# Side-chain replacements in a minibinder against RecX

The target is the regulatory protein RecX from Bacteroidota: MQGRKTYTVEEAQLALESYCSYQDRSHKEVEEKLRKMNMIPAACEVIIQHLIQENYLNETRFAQSFARGKFRIKNWGRQRITRELKLRGISSYNIKLALKEISETEYQETFNVLAEKRWDQLKRESSLQRRRQKFLNYMQYRGWENGLIFQKLDELSR

The starting design is a 92-residue helical minibinder: GLTKEEQKAEYIARLLFLLEDDVKLAKGYGREDMAELAKELIKIIKEKNDPDLAIKVVKKALAEAEAAGNNPNMVKFAKLLLRVAKLYKEAS

Structure prediction before any mutation:
């Protein structure tokens, strides 16, 4: 099913420049796209070097965009953003740079809003212990740090 | 073998296939601005066969995107399409 269309190296380069222009891409995404286009490994190496050299492909920029997007839209904490970037092959150095895109002020504000909203959603829970456990599980799943969560639980449980 | 004119026509046809893919993919990513520029370039190549107009139109779109200052991916895309327009002129 794959590989019905044949690309020259030049054509594949143009196509990948477009692919990277629609949104920032990880190296893994670019590699998979080239593989689906049936480009041999040597051609992939040439094209990827071109994309990096011309700044169509940039691991730092992808990581930063990913972190901002997941934090703002999904309200993920730093722990989950880190795990998901590692799964995408992003270096520890670039993960550190990506997390710096989220200021401590923004981080704390988003946490407080999310935490207060979730706690209110659980107001009909049968017991405080069960409400606290559901809150903890929810915030941990999204990757928020235990120090923040337990401090907030103490505040909300008074 | 293909004549030189047939080779040029085939090369231009392959550029058009790439531009047609750009229209579909840009729309799929919600980039209607990119899709419209690619469509305009396709129309100039297919209907007018006017390489100088192709370059002029894409240069104008690039300048507008740069002047707006808030759409860096449109700038990258317009630069890419300017290279395509220049390749079209060279093949013409």
């Amino acid at each position: 099913m794959q590989g019905r269309k044949t690309y020259t190296v030049e054509e594949a380069q143009l196509a990948l420049e477009s692919y990277c222009s629609y949104q920032d891409r990880s190296h893994k995404e670019v590699e998979e796209k080239l593989r689906k286009m049936n480009m041999i490994p040597a051609a992939c190496e040439v094209i990827i070097q071109h994309l990096i050299q011309e700044n169509y492909l940039n691991e730092t920029r992808f990581a930063q965009s990913f972190a901002r997007g997941k934090f703002r839209i999904k309200n993920w904490g730093r722990q989950r953003i880190t795990r998901e970037l590692k799964l995408r092959g992003i270096s520890s150095y670039n993960i550190k740079l990506a997390l710096k895109e989220i200021s401590e002020t923004e981080y704390q504000e988003t946490f407080n809003v999310l935490a207060e909203k979730r706690w209110d959603q659980l107001k009909r829970e049968s017991s405080l212990q069960r409400r606290r456990q559901k809150f903890l599980n929810y915030m941990q799943y999204r990757g928020w740090e235990n120090g923040l969560i337990f401090q907030k639980l103490d505040e909300l449980s008074r | 073998g293909l004549t030189k004119e047939e080779q040029k026509a085939e090369y231009i046809a392959r550029l058009l296939f790439l531009l047609e893919d750009d229209v579909k993919l840009a729309k799929g990513y919600g980039r209607e601005d990119m899709a419209e520029l690619a469509k305009e370039l396709i129309k100039i190549i297919k209907e007018k066969n006017d390489p100088d107009l192709a370059i002029k139109v894409v240069k104008k779109a690039l300048a507008e995107a740069e002047a707006a200052g808030n759409n860096p991916n449109m700038v990258k895309f317009a630069k890419l399409l300017l290279r395509v327009a220049k390749l079209y002129k060279e093949a013409s």

The site on RecX is largely helical. It runs from acidic E10 and E11, past L14 and E17, to S18, S21 and Y22, with loop residues such as Q23, R25 and Y56 alongside. The binder meets it mainly with helices 1 and 4, plus M34 from helix 2.

All structures and binding outcomes here are computed, and none has been measured. Each mutant is compared with the reference, the best design so far, which at first is the starting design.

## N73→E

The predicted effect of N73→E on binding is sharply downward. In the reference, N73 on binder helix 4 rests against target S21. Glutamate adds length and a negative charge, either of which may be unwelcome there, but the mutant has no reliable docked structure to inspect.

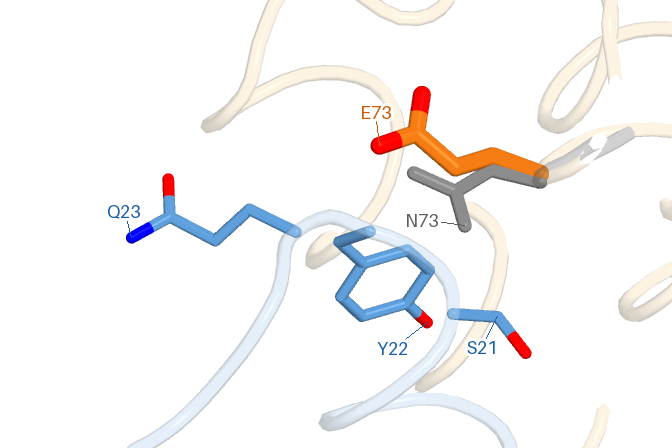
N73→E laid onto the reference pose near target S21, Y22 and Q23, with the old side chain gray, the new one orange and target residues blue. Throughout, dashed lines are the polar contacts of just the one model drawn; the text counts only contacts that most of the models share.

## Y29→W

The Y29→W mutant is predicted to bind far worse. Binder Y29, on helix 1, lies against target Y22, Q23 and R25 and hydrogen-bonds to R25. The mutant's placement is uncertain; plausibly the bulkier indole, lacking a hydroxyl, cannot reproduce that fit.

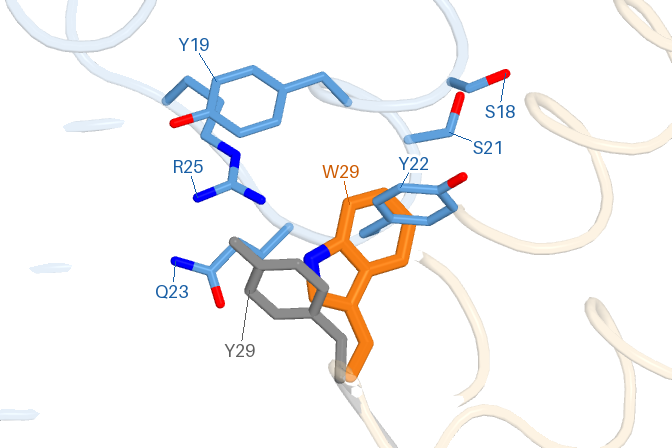
Y29→W laid onto the reference pose, with target Y22, Q23 and R25.

## F17→D

With F17→D, the modelled interaction is greatly weakened. F17 on binder helix 1 only grazes target K5, so its contacts do not explain why the mutant fails to dock convincingly. Aspartate may disturb the binder's own helix or packing.

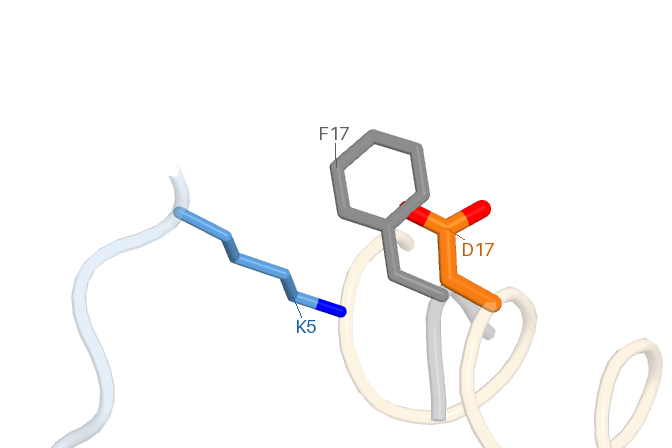
F17→D beside target K5.

## N73→T

Given N73→T, the mutant is expected to fall far short of the reference. No dependable pose shows what becomes of the contact with target S21. Threonine is neutral, so charge alone cannot account for this position's sensitivity, and asparagine's shape or amide group probably matters.

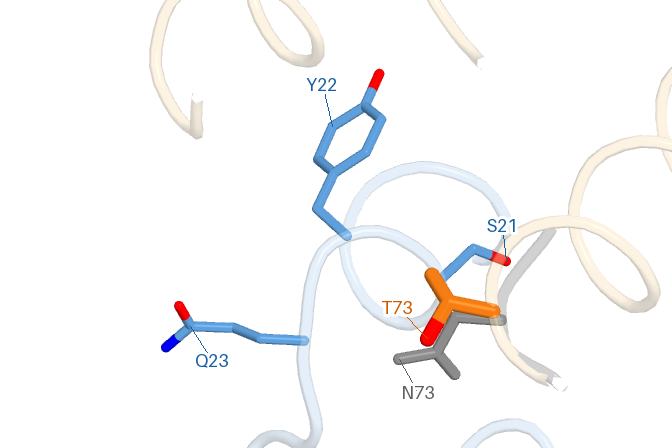
N73→T laid onto the reference pose near target S21, Y22 and Q23.

## D22→Q

For D22→Q, predicted binding drops steeply. D22 on binder helix 1 hydrogen-bonds to target S18 and Y22, whereas the mutant cannot be placed with confidence. Glutamine can also form hydrogen bonds, which suggests that aspartate's short reach or charge is what suits these hydroxyls.

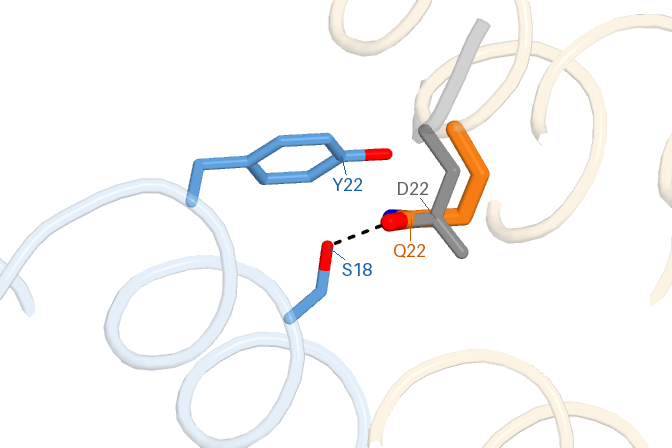
D22→Q with target S18 and Y22.

## R14→W

The R14→W mutant is computed to bind much less well. R14 on binder helix 1 lies along target E11 and forms a salt bridge with it. Tryptophan puts a rigid, neutral ring in place of that flexible cation, a likely reason why no trustworthy complex emerges.

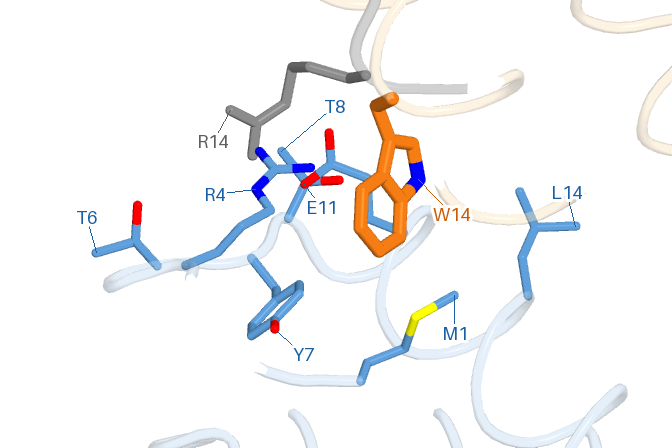
R14→W among target R4, T6, Y7, E11 and L14.

## N73→D

In the N73→D mutant, the predicted interaction is much weaker, and the binding mode is unresolved. Aspartate nearly matches the shape of the asparagine beside target S21, but is charged and lacks its hydrogen-bond donor. Taken with glutamate and threonine, this points to a preference for the amide itself.

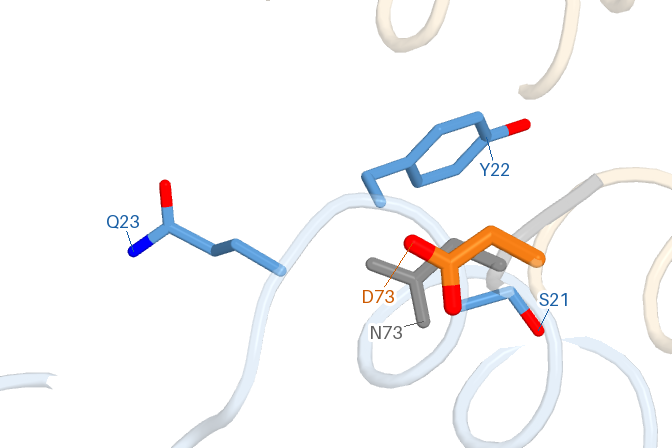
N73→D near target S21, Y22 and Q23.

## R31→Y

With R31→Y, binding is expected to fall well below the reference. R31 sits in a binder loop and only brushes target Y22, and the mutant has no credible pose. So marginal a contact leaves the size of the loss unexplained.

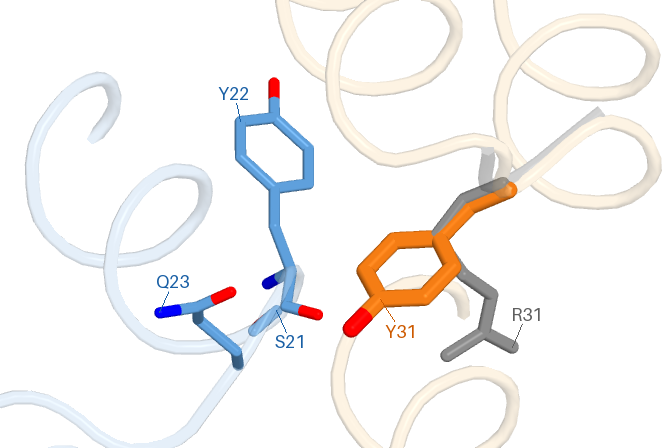
R31→Y laid onto the reference pose near target S21, Y22 and Q23.

## D22→K

D22→K sends predicted binding sharply down. A long cation replaces the carboxylate that bonds to target S18 and Y22, and the docking becomes uncertain. As with glutamine, the likely problem is the loss of a short hydrogen-bond acceptor.

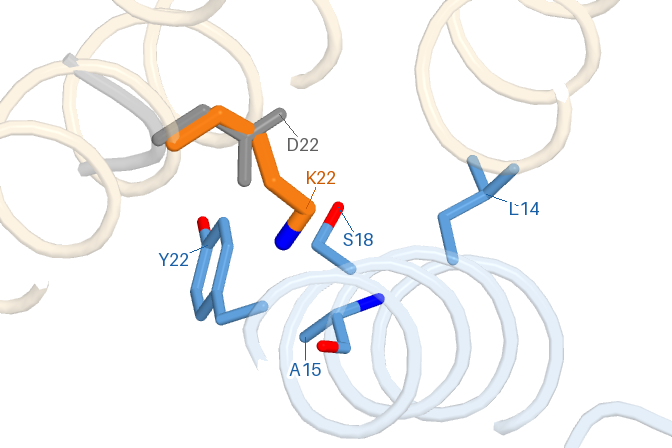
D22→K laid onto the reference pose, with target L14, A15, S18 and Y22.

## L25→D

The L25→D mutant is predicted to bind better. Aspartate on binder helix 1 leans on target Y22 just as leucine does, while binder L80 loses its contact with target L14. These contacts do not explain the gain, though a small polar residue may suit the surroundings better. L25→D is carried forward in the new reference.

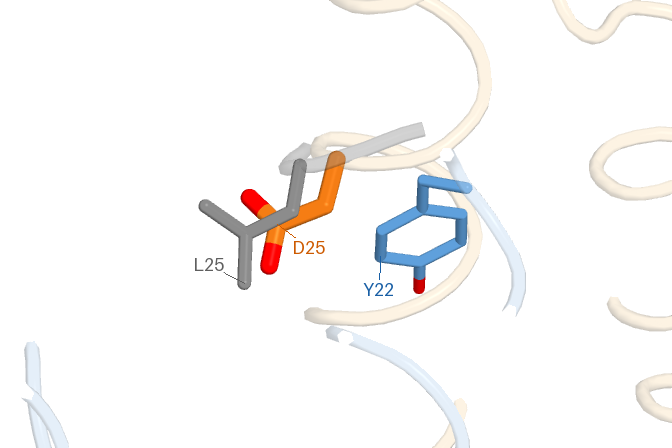
L25→D beside target Y22.

## F77→S

In the F77→S mutant, the computed interaction is severely weakened. F77 on binder helix 4 covers target S21 and Y22. Serine is probably too small and polar to fill the ring's place, and the mutant finds no well-defined position on RecX.

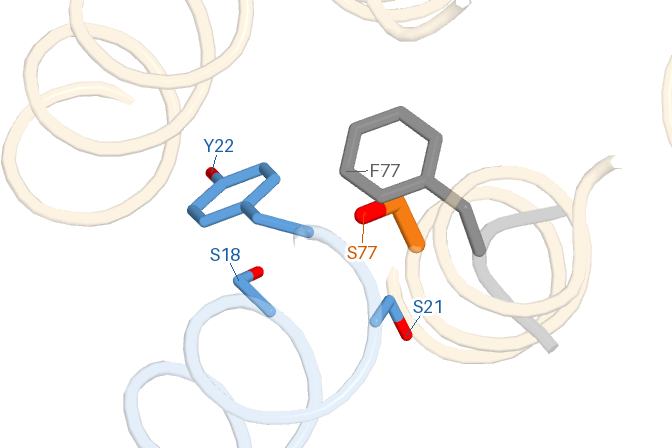
F77→S laid onto the reference pose, with target S18, S21 and Y22.

## R14→H

Given R14→H, the mutant is expected to trail the reference by a wide margin. In this reference, binder R14 hydrogen-bonds to the backbone of target T6, besides its packing and salt bridge with E11. Histidine, shorter and mostly neutral, offers only a hydrogen bond to E11.

Farther away, binder A26 and the D22 backbone let go of target Y22, and binder M34 leaves target S21. A new bond from the binder's L80 backbone to target Y56 apparently cannot compensate.

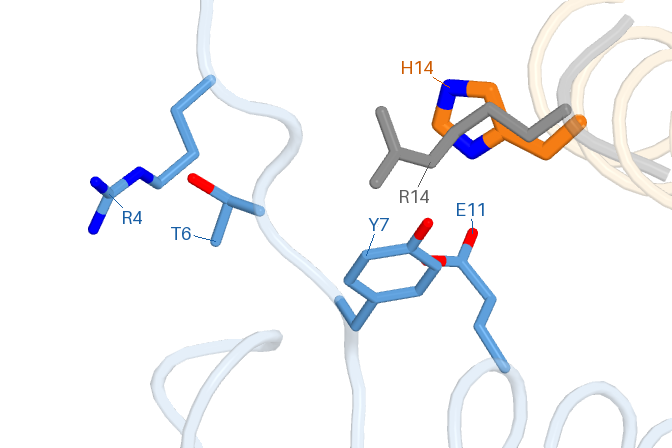
R14→H with target R4, T6, Y7 and E11.

## R14→K

For R14→K, the predicted direction is downward. Lysine keeps the salt bridge to target E11, touches target R4 and bonds to it through its own backbone, but loses the packing on E11 and the bond to T6. Binder K76 and L80 gain contacts with target S21 and L14 respectively, while the D22 backbone loses its bond to target Y22.

The loss is milder than with histidine, suggesting that positive charge does part of the job and arginine's reach and guanidinium group do the rest.

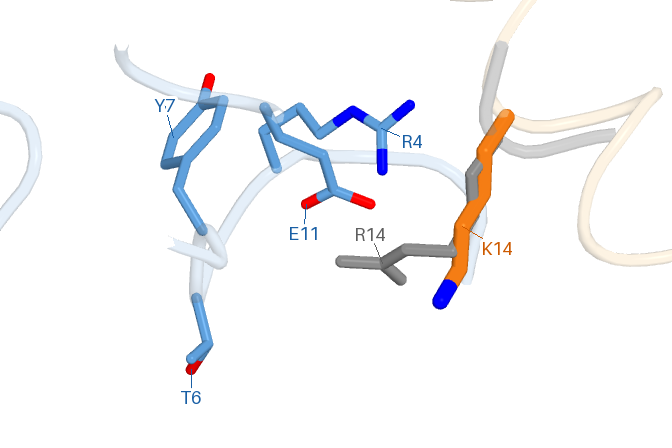
R14→K with target R4, T6, Y7 and E11.

## F77→L

The F77→L mutant is predicted to bind far worse. Leucine still touches target S21 and Y22, but binder helix 1 is affected: Y11 loses its hydrogen bond to target E10, L18 its contact with target E11, and D22 its backbone bond to target Y22. Binder F17 and D22 pick up packing against target K5 and Y22 respectively. Since neither serine nor leucine substitutes, the broad aromatic ring may help seat the whole interface.

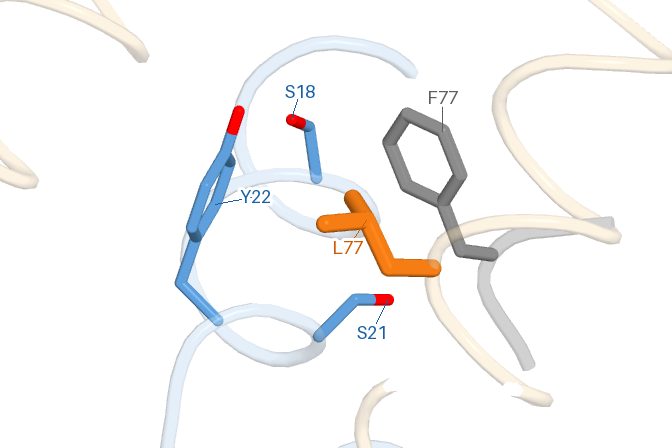
F77→L with target S18, S21 and Y22.

## M34→R

With M34→R, the modelled interaction is greatly weakened. M34 on binder helix 2 rests on target S21 and Y22. Arginine stays against Y22 and bonds to the S21 backbone, but the binder shifts. Its L18 leaves target E11 and L14, its Y11 moves onto them and gives up the bond to E10, and its R14 meets target Y7. The local hydrogen bond seems a poor trade for that rearrangement.

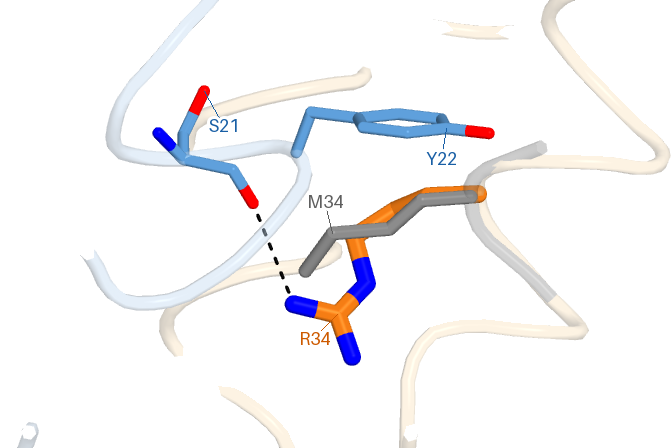
M34→R near target S21 and Y22, with the old binder laid onto the new pose.

## L80→K

Given L80→K, the mutant is expected to surpass the reference. L80 on binder helix 4 simply lies against target E17 and S18. Lysine packs along target L14 and E17 and hydrogen-bonds to S18 and the L14 backbone, while its own backbone bonds to target Y56. It probably suits this spot because its aliphatic stem preserves packing and its amine reaches oxygen atoms that leucine cannot satisfy.

Elsewhere, binder Y11 and K76 gain packing on target E10 and S21 respectively, and the F77 backbone bonds to S21. Binder Y29 stops packing against target R25, as does M34 against S21. L80→K joins L25→D in the reference.

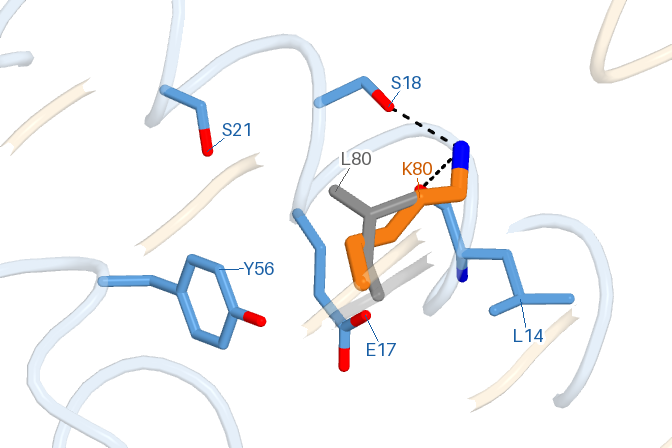
L80→K among target L14, E17, S18, S21 and Y56.

## K76→R

The predicted effect of K76→R on binding is upward. In the reference, K76 on binder helix 4 forms a salt bridge with target D24, bonds to the C20 backbone and touches S21 and Y56. Arginine gives up D24, C20 and S21, keeps the packing and backbone bond with Y56, and now lies against target R61, a like charge already close to the lysine. Binder F77 gains contact with target S18 and loses its backbone bond to S21.

Flat guanidinium groups can stack against aromatic rings and even other arginines, which may outweigh the lost polar contacts. K76→R is carried forward.

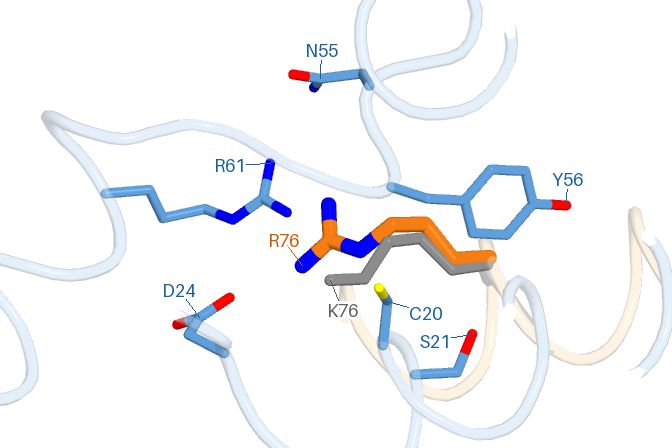
K76→R among target C20, S21, D24, Y56 and R61.

## D25→P

The D25→P mutant is predicted to bind worse. Binder D25 rests on target Y22, whereas proline makes no persistent contact with RecX. Target Y22 also loses its packing with binder A26 and Y29 and its bond to the D22 backbone, although binder R31 now reaches it. Proline lacks a backbone NH and probably distorts this stretch of helix 1. The reference keeps aspartate.

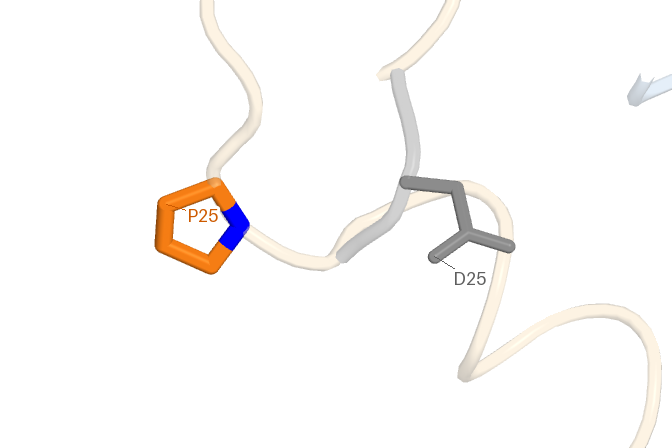
D25→P, with the old binder laid onto the new pose.

## The design with L25→D, L80→K and K76→R

The best design of the series carries these three replacements and is predicted to bind far better than the start, with a confidently modelled interface.

Its sequence is: GLTKEEQKAEYIARLLFLLEDDVKDAKGYGREDMAELAKELIKIIKEKNDPDLAIKVVKKALAEAEAAGNNPNMVRFAKKLLRVAKLYKEAS

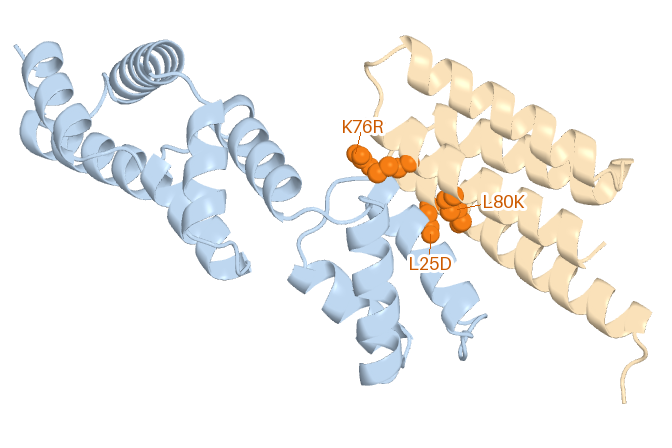
The final complex, with RecX pale blue, the binder pale orange and the side chains from L25→D, L80→K and K76→R as orange spheres.

## What RecX wants from a binder

On binder helix 1, the predictions favor arginine at 14 to engage target E11 and the T6 backbone, and aspartate at 22 for target S18 and Y22. Around target Y22, they favor aspartate at binder position 25, tyrosine at 29, methionine at 34 and phenylalanine at 77.

Along helix 4, they also favor asparagine at 73 beside target S21, arginine at 76 against target Y56 and R61, and lysine at 80, where it can both pack and donate hydrogen bonds. Binder L18 and V84 cover target L14, and binder Y11 and R83 pair with target E10 and E17 respectively, but no mutant tests those positions.

The predictions argue against proline at 25, smaller side chains at 77, longer ones at 22, tryptophan at 14 or 29, and arginine at 34. Even the conservative R14→K and N73→D cost predicted binding. Binder F17 and R31 are also best kept, since the replacement tried at each fares far worse despite how little either initially touches the target.